Our target is a clan AA aspartic protease, or possibly one domain of it: MASPTTVVTPVYPYLEVEFTIGAFRSPTVLAYIDTGFDGYLIVPAAQTAILGPPQFSAPWELGDGSVVQAQEYRGSVYVSGLAVTIPARITLLGDEYLLGRGIVDRLRVTFDHGQRLLVEP

Our starting binder is a nanobody: EVQLLESGGGLVQPGGSLRLSCAASGRVDSSWNAAWFRQAPGKERELVSEIKSSGKIVYADSVKGRFTISRDNSKNTLYLQMNSLKPEDTAVYYCNAERIGDEEIDDYWGQGTLVTVSS

Predicted starting complex, target first:
């Protein structure tokens, strides 16, 4: 039986992921782990031009209490070193890649001394 | 397989009320996200309200305080009570059931029911 794979990243506290929407496959991106975010994956809004028409829009509350409409897609998130694919709603918002608990809670994640993440299936 | 059938749409005057129903065939329970979306001509489909599998309820700002989503699990039916209707609420309303599972997304839509708010 093969040993389980542990993903280690030198960019704390980011995780290397790829995402897929229909036929589109992203390159590997660094996504910030945000356990305060209860969704799946936030992708910078500028990616709209590459992804085509959204499947729908939905309200999202920002940190200042205001509400914006964000374009959303159904797709999947691939965690590169683990060969794990997780179905996801992917939200276009802001200018950073964020991973929420919809992804993180499917994994065992160790925050190791502020230097690296150890991630297991 | 899940099939969703909306009913309750129609023509109503501004300020009026309608109650939409969505009957589900097949297994849709509290582990699924259940939602109402709407689409007006020339606009993209937007979320009106959703009951998430966590139990959290979301409303679009434009309907908050006027619309109420509810679910009757014994009848496998999702409802949308729409009060104080405005012409801007005119759209085809769609029922949606979504389950984001371990390996795939199950995503089902009804055919829609038209709501027209006009004098």
């Amino acid at each position: 039986m093969a040993s389980p794979t542990t993903v280690v990243t030198p960019v704390y506290p980011y995780l290397e992921v790829e995402f897929t929407i229909g036929a589109f496959r992203s390159p590997t991106v660094l996504a910030y782990i945000d356990t305060g975010f209860d969704g799946y994956l936030i992708v910078p809004a500028a990616q709209t031009a590459i992804l085509g028409p959204p499947q729908f829009s939905a309200p999202w509350e920002l940190g200042d209490g205001s509400v914006v409409q964000a374009q959303e897609y159904r797709g999947s998130v691939y965690v590169s070193g683990l060969a794990v694919t997780i179905p996801a709603r992917i939200t276009l918002l802001g200018d950073e890649y964020l991973l929420g608990r919809g992804i993180v809670d499917r994994l065992r994640v160790t925050f190791d001394h502020g230097q690296r993440l150890l991630v297991e299936p | 397989e899940v099939q969703l059938l909306e009913s309750g749409g129609g023509l109503v005057q501004p300020g009026g009320s309608l109650r939409l129903s969505c009957a589900a065939s097949g297994r849709v329970d509290s582990s699924w996200n259940a939602a109402w979306f709407r689409q007006a001509p020339g606009k993209e489909r937007e979320l009106v309200s959703e009951i998430k599998s966590s139990g959290k309820i979301v409303y679009a700002d434009s309907v908050k305080g006027r619309f109420t989503i509810s679910r009757d699990n014994s009848k496998n039916t999702l409802y949308l009570q729409m009060n104080s209707l405005k012409p801007e609420d005119t759209a085809v309303y769609y029922c949606n059931a979504e389950r984001i599972g371990d390996e795939e997304i199950d995503d089902y839509w009804g055919q829609g029911t038209l709501v027209t708010v006009s004098s």

We number residues sequentially along each chain, without an antibody scheme. The structures here are models, so every effect on binding is a prediction rather than a measurement.

The site spans target strands carrying Phe56 to Pro59, Arg74, Pro87 and Arg89, a loop from Asp38 to Tyr40, and a helical stretch from Arg101 to Arg106. In the starting nanobody's framework, Phe37 rests on target Phe56, while Arg45 and Leu47 form backbone hydrogen bonds with target Ser57. In CDR2, Glu50 pairs with target Arg89 and Lys56 with target Asp38. CDR3 sets Glu98 and Asp107 against the strand arginines, and Ile100 against target Tyr40 and Pro87.

We begin with a candidate combining I100F, E103I and I105E, which should strengthen binding. Binder Phe100 lies across target Asp38, Gly39, Tyr40, Arg101 and Gly102, giving up the isoleucine's contacts with Pro87 and Arg106. Binder Ile103 packs on target Pro87, which the glutamate only grazed, while binder Glu105 loses the isoleucine's hold on target Arg74 and Pro87. The pose shifts, adding framework contacts and breaking the salt bridges from binder Glu50 to target Arg89 and binder Glu98 to target Arg74. We cannot credit any one mutation, and all three enter the running best.

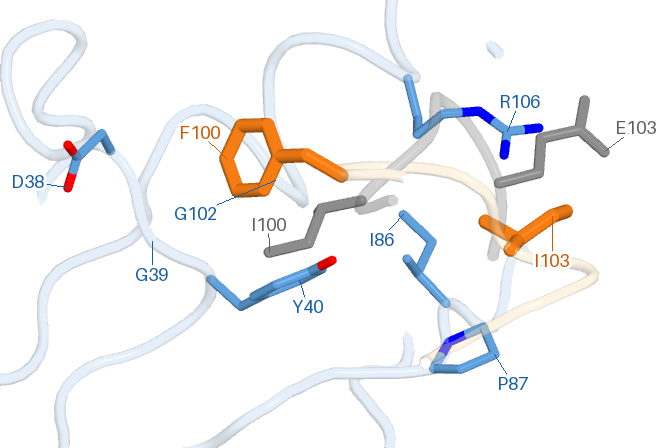
I100F and E103I near target Tyr40 and Pro87, with the old binder laid onto the new pose, old side chains gray, new ones orange and target residues blue. Throughout, dashed lines are the polar contacts of just the one model drawn; the text goes by what most predictions agree on, which may be fewer bonds.

Versus the running best, the F100L candidate is probably an equally good binder. Leucine covers the same target residues as phenylalanine, and binder Ile103 picks up target Tyr40. This patch seems to need hydrophobic cover without requiring a ring. We keep Phe100.

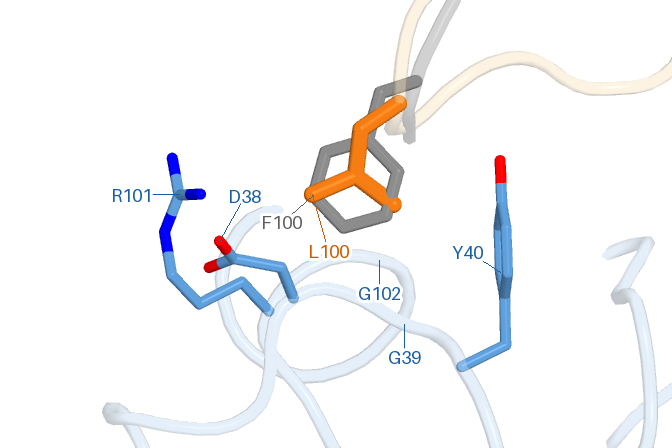
F100L beside target Asp38, Gly39, Tyr40, Arg101 and Gly102.

Adding A34I, R99Y and I103V should make binding much weaker, and the candidate has no reliable pose. In the running best, Ala34 of CDR1 makes no lasting target contact, Arg99 brushes target Tyr40, and Ile103 packs on target Pro87. Shortening Ile103 might cost packing, but either of the other mutations could be responsible.

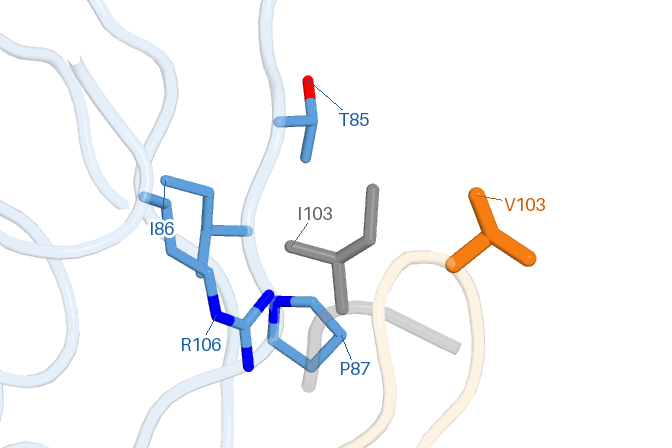
I103V near target Ile86, Pro87 and Arg106.

When F100W, D106G and D107G are applied, binding should weaken sharply, with no dependable pose left. Binder Asp106 has no stable partner to lose, but Asp107 forms salt bridges with target Arg74 and Arg89. Tryptophan may also crowd the patch under Phe100, and the glycines may loosen CDR3. We cannot separate these effects.

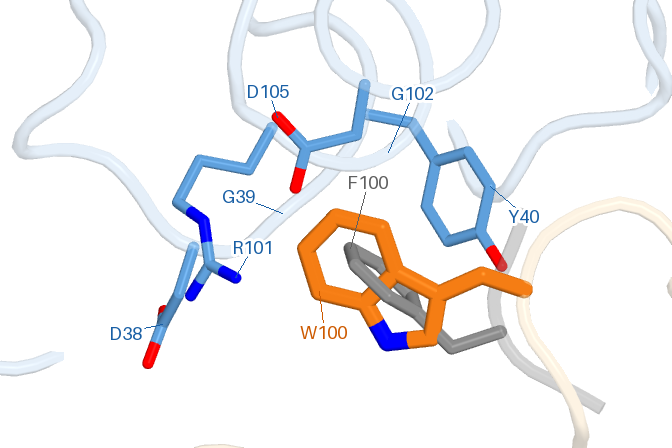
F100W beside target Tyr40, Arg101 and Gly102.

The G101W candidate is probably a far weaker binder than the running best. Binder Gly101 makes backbone hydrogen bonds to target Tyr40 and Arg106, and with tryptophan there, the model cannot place the nanobody with confidence. Perhaps the loop passes too close for a side chain, or bends in a way that only glycine easily allows.

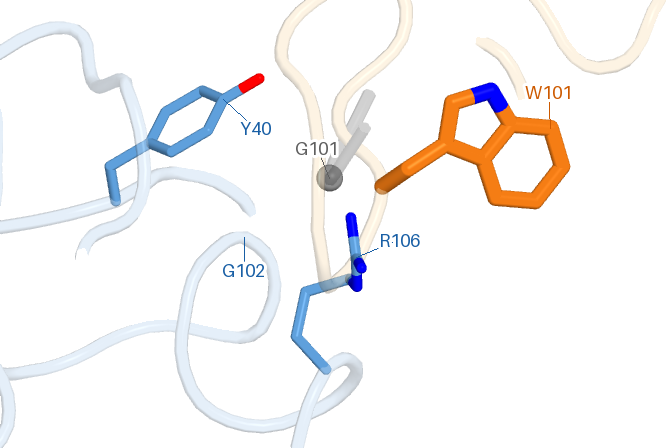
G101W laid onto the earlier pose, near target Tyr40, Gly102 and Arg106.

Introducing D107T alone should make binding much weaker, again leaving the pose uncertain. Threonine is neutral, so it cannot replace the salt bridges from binder Asp107 to target Arg74 and Arg89. This suggests that a negative charge here helps anchor CDR3.

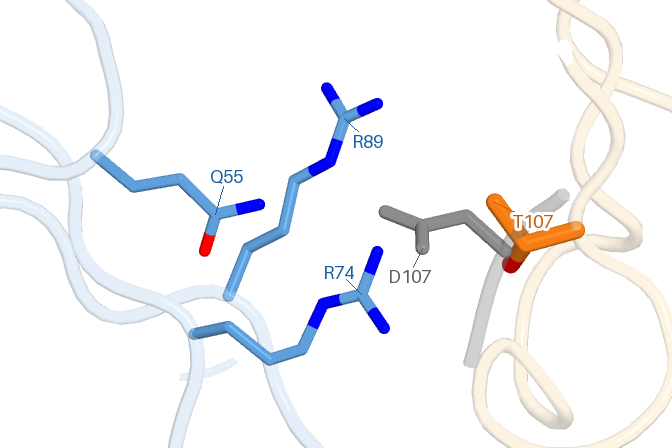
D107T near target Gln55, Arg74 and Arg89.

With Y59I, G101N and D102E, the hold on the target should weaken greatly, and no convincing pose emerges. Beforehand, binder Tyr59 in CDR2 only skims target Pro59, and binder Asp102 only skims target Arg106. Replacing Gly101, with its backbone hydrogen bonds, is the natural suspect, though this candidate does not isolate it.

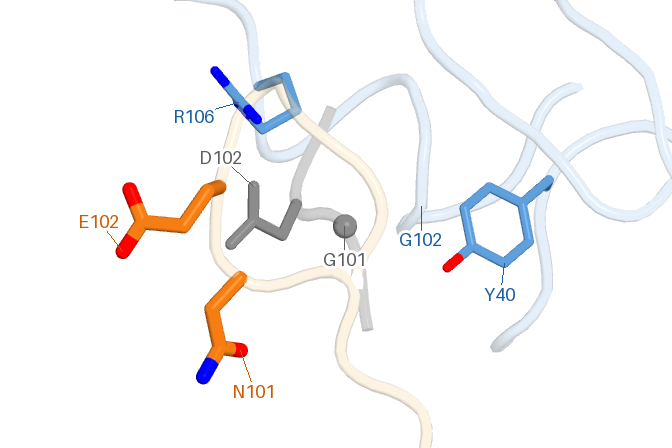
G101N and D102E laid onto the earlier pose, near target Tyr40 and Arg106.

Against the running best, the candidate with E98K, G101F and D102P is probably much the weaker binder, and its placement is unresolved. Binder Glu98 hydrogen-bonds to and packs on target Tyr40, and pairs with target Arg89, where lysine would bring like charges together. Phenylalanine displaces the glycine, and proline restricts the neighboring backbone. Any of these could do harm.

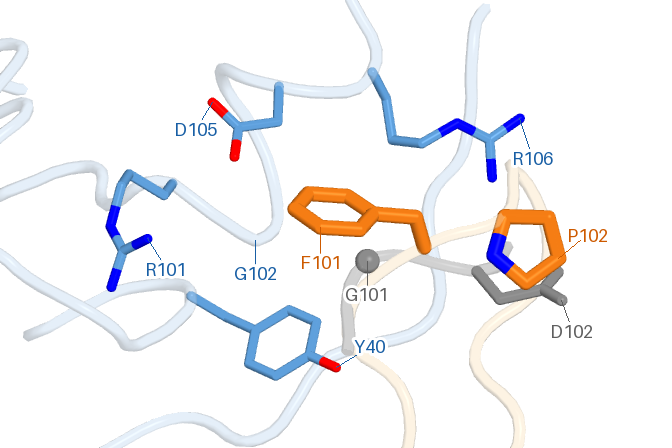
G101F and D102P laid onto the earlier pose, near target Tyr40, Asp105 and Arg106.

Adding N96D, I103D and D107Y should make binding weaker, although a shifted pose survives. Binder position 96 trades a hydrogen bond to target Arg89 for a salt bridge to Arg74. Binder Asp103 lets go of target Pro87, and binder Tyr107 packs on target Arg74 without the aspartate's salt bridges. CDR2 gains salt bridges, while the framework and Phe100 lose some packing. The new charge pairs may partly make up for Asp107, but we stay with the running best.

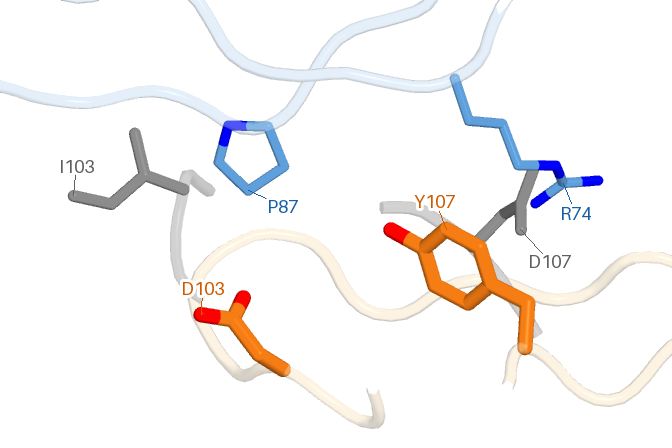
D107Y and I103D near target Arg74 and Pro87, with the old binder laid onto the new pose.

When Y59Q is applied, binding should strengthen. Tyrosine and glutamine at this CDR2 position both make only glancing contact with target Pro59, so the contacts do not explain the gain. Gln59 joins the running best.

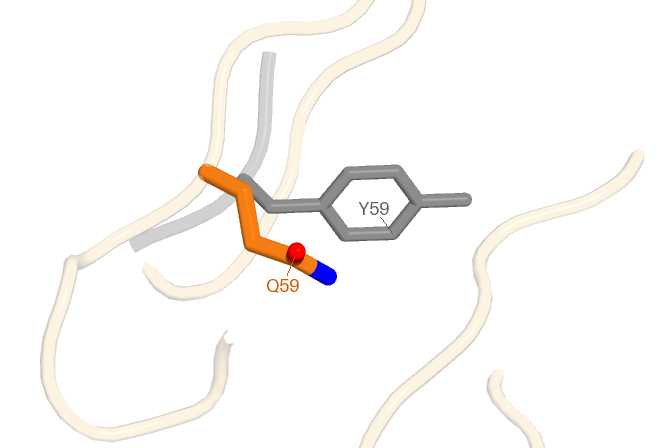
Y59Q, with no target residue close enough to be drawn.

Compared with this running best, the G101I candidate is probably a far weaker binder, with no trustworthy pose. Isoleucine branches close to the backbone and could disturb the glycine's hydrogen bonds to target Tyr40 and Arg106. The trouble evidently extends beyond large rings.

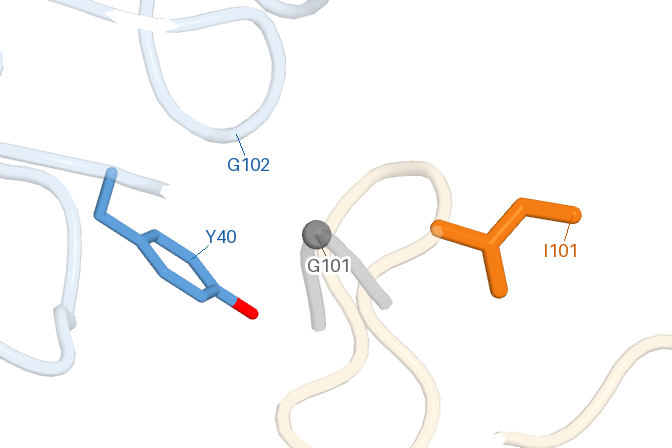
G101I laid onto the earlier pose, near target Tyr40 and Gly102.

Adding D102Q should make binding tighter. Binder Asp102 has no persistent contact by now, whereas Gln102 makes a backbone hydrogen bond to target Arg106. Binder Lys52 also gains packing on target Asp38, while Ile103 leaves target Pro87. Since the new bond involves backbone, glutamine may help by changing how the loop sits. We carry it forward.

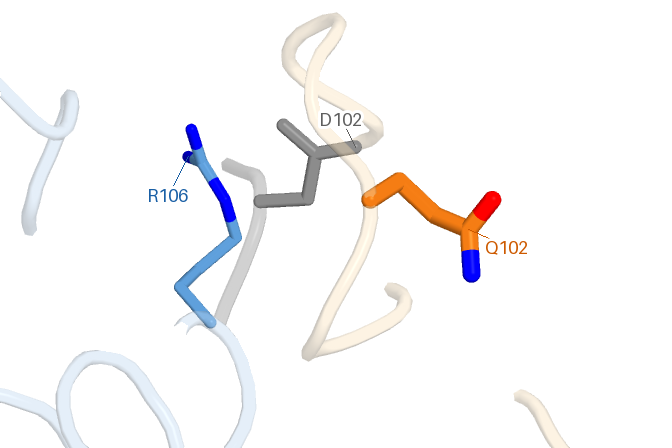
D102Q beside target Arg106, with the old binder laid onto the new pose.

With A34V, binding should persist essentially unchanged. Neither alanine nor valine at this CDR1 position engages the target steadily, so a little extra bulk seems tolerated without earning anything. We keep Ala34.

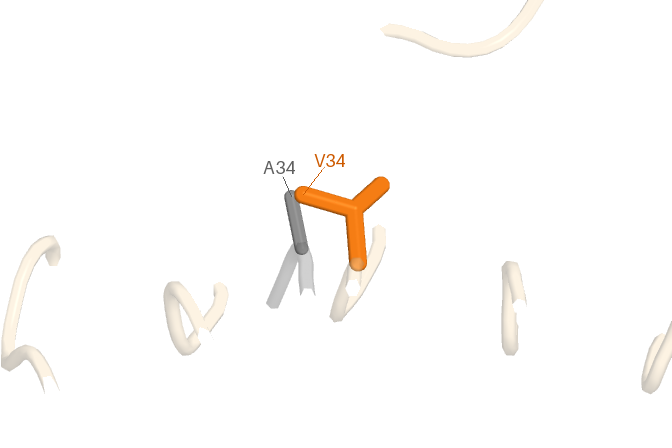
A34V, with no target residue near enough to be drawn.

Versus the running best, the N96Q candidate is probably much the weaker binder, and its pose becomes unreliable. Binder Asn96 hydrogen-bonds to target Arg89, and glutamine offers the same amide one carbon farther out. Length may therefore matter here, which fits the pose surviving in the earlier candidate with the equally short aspartate.

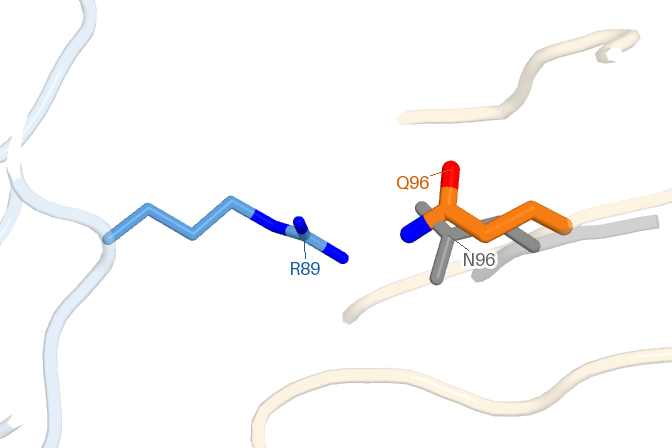
N96Q beside target Arg89.

Introducing K56Y, G101Y and Q102Y should make binding far weaker, leaving no credible pose. In the running best, binder Lys56 just reaches target Asp38, Gly101 lightly touches target Asp105 and Arg106, and Gln102 holds its backbone bond to Arg106. Losing the glycine could be enough, so we learn little about the other two tyrosines.

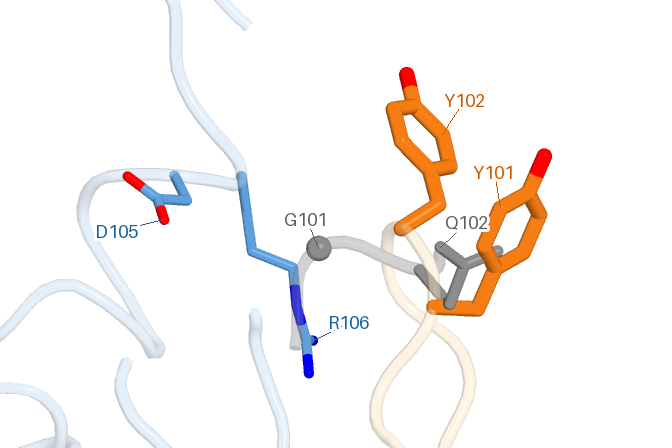
Q102Y and G101Y near target Asp105 and Arg106.

When G101T is applied, binding should weaken severely, and the model again finds no firm placement. Even this small polar residue is poorly tolerated, although binder Gly101 now only grazes target Asp105 and Arg106. Glycine's value probably lies in the loop shape or close approach it permits.

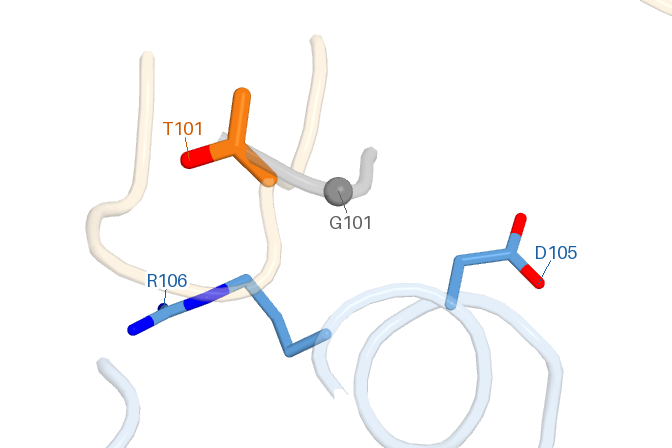
G101T laid onto the earlier pose, near target Asp105 and Arg106.

The best design overall carries Y59Q, I100F, D102Q, E103I and I105E. It has a confidently modeled interface and is predicted to bind far better than the start: EVQLLESGGGLVQPGGSLRLSCAASGRVDSSWNAAWFRQAPGKERELVSEIKSSGKIVQADSVKGRFTISRDNSKNTLYLQMNSLKPEDTAVYYCNAERFGQIEEDDYWGQGTLVTVSS

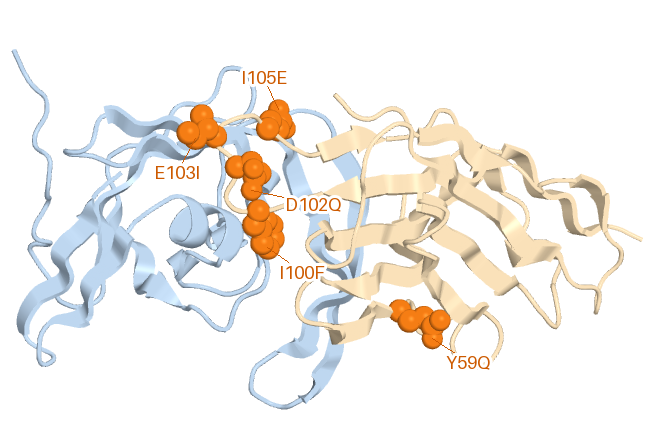
The whole final complex, with the target pale blue, the binder pale orange and side chains that differ from the start as orange spheres.

So what does this target want? The predictions favor a framework that lies along its strand, with binder Phe37, Arg45 and Trp109 on target Phe56, backbone bonds from Arg45 and Leu47 to target Ser57, and Glu44 bonding to target Ser57 and Gln71. From CDR2, Lys52 and Ser54 hydrogen-bond to target Asp38. These contacts appear in the final model, though no mutation tests them.

In CDR3, the predictions favor acidic and short polar side chains facing the target's arginines. Binder Asp107 pairs with Arg74 and Arg89, Glu98 and Asn96 engage Arg89, and Glu105, initially without a partner, ends up paired with Arg74 and packed on Pro87. They also favor phenylalanine or leucine at binder position 100 over the patch around target Tyr40, glycine at 101, and glutamine at 102 beside target Arg106. Glutamine at binder position 59 is preferred for reasons the contacts leave open.

What they argue against is replacing binder Gly101, removing the charge of Asp107, or lengthening Asn96. Even a residue that hardly meets the target, or a mutation that adds just one carbon, can decide whether the modeled interface holds.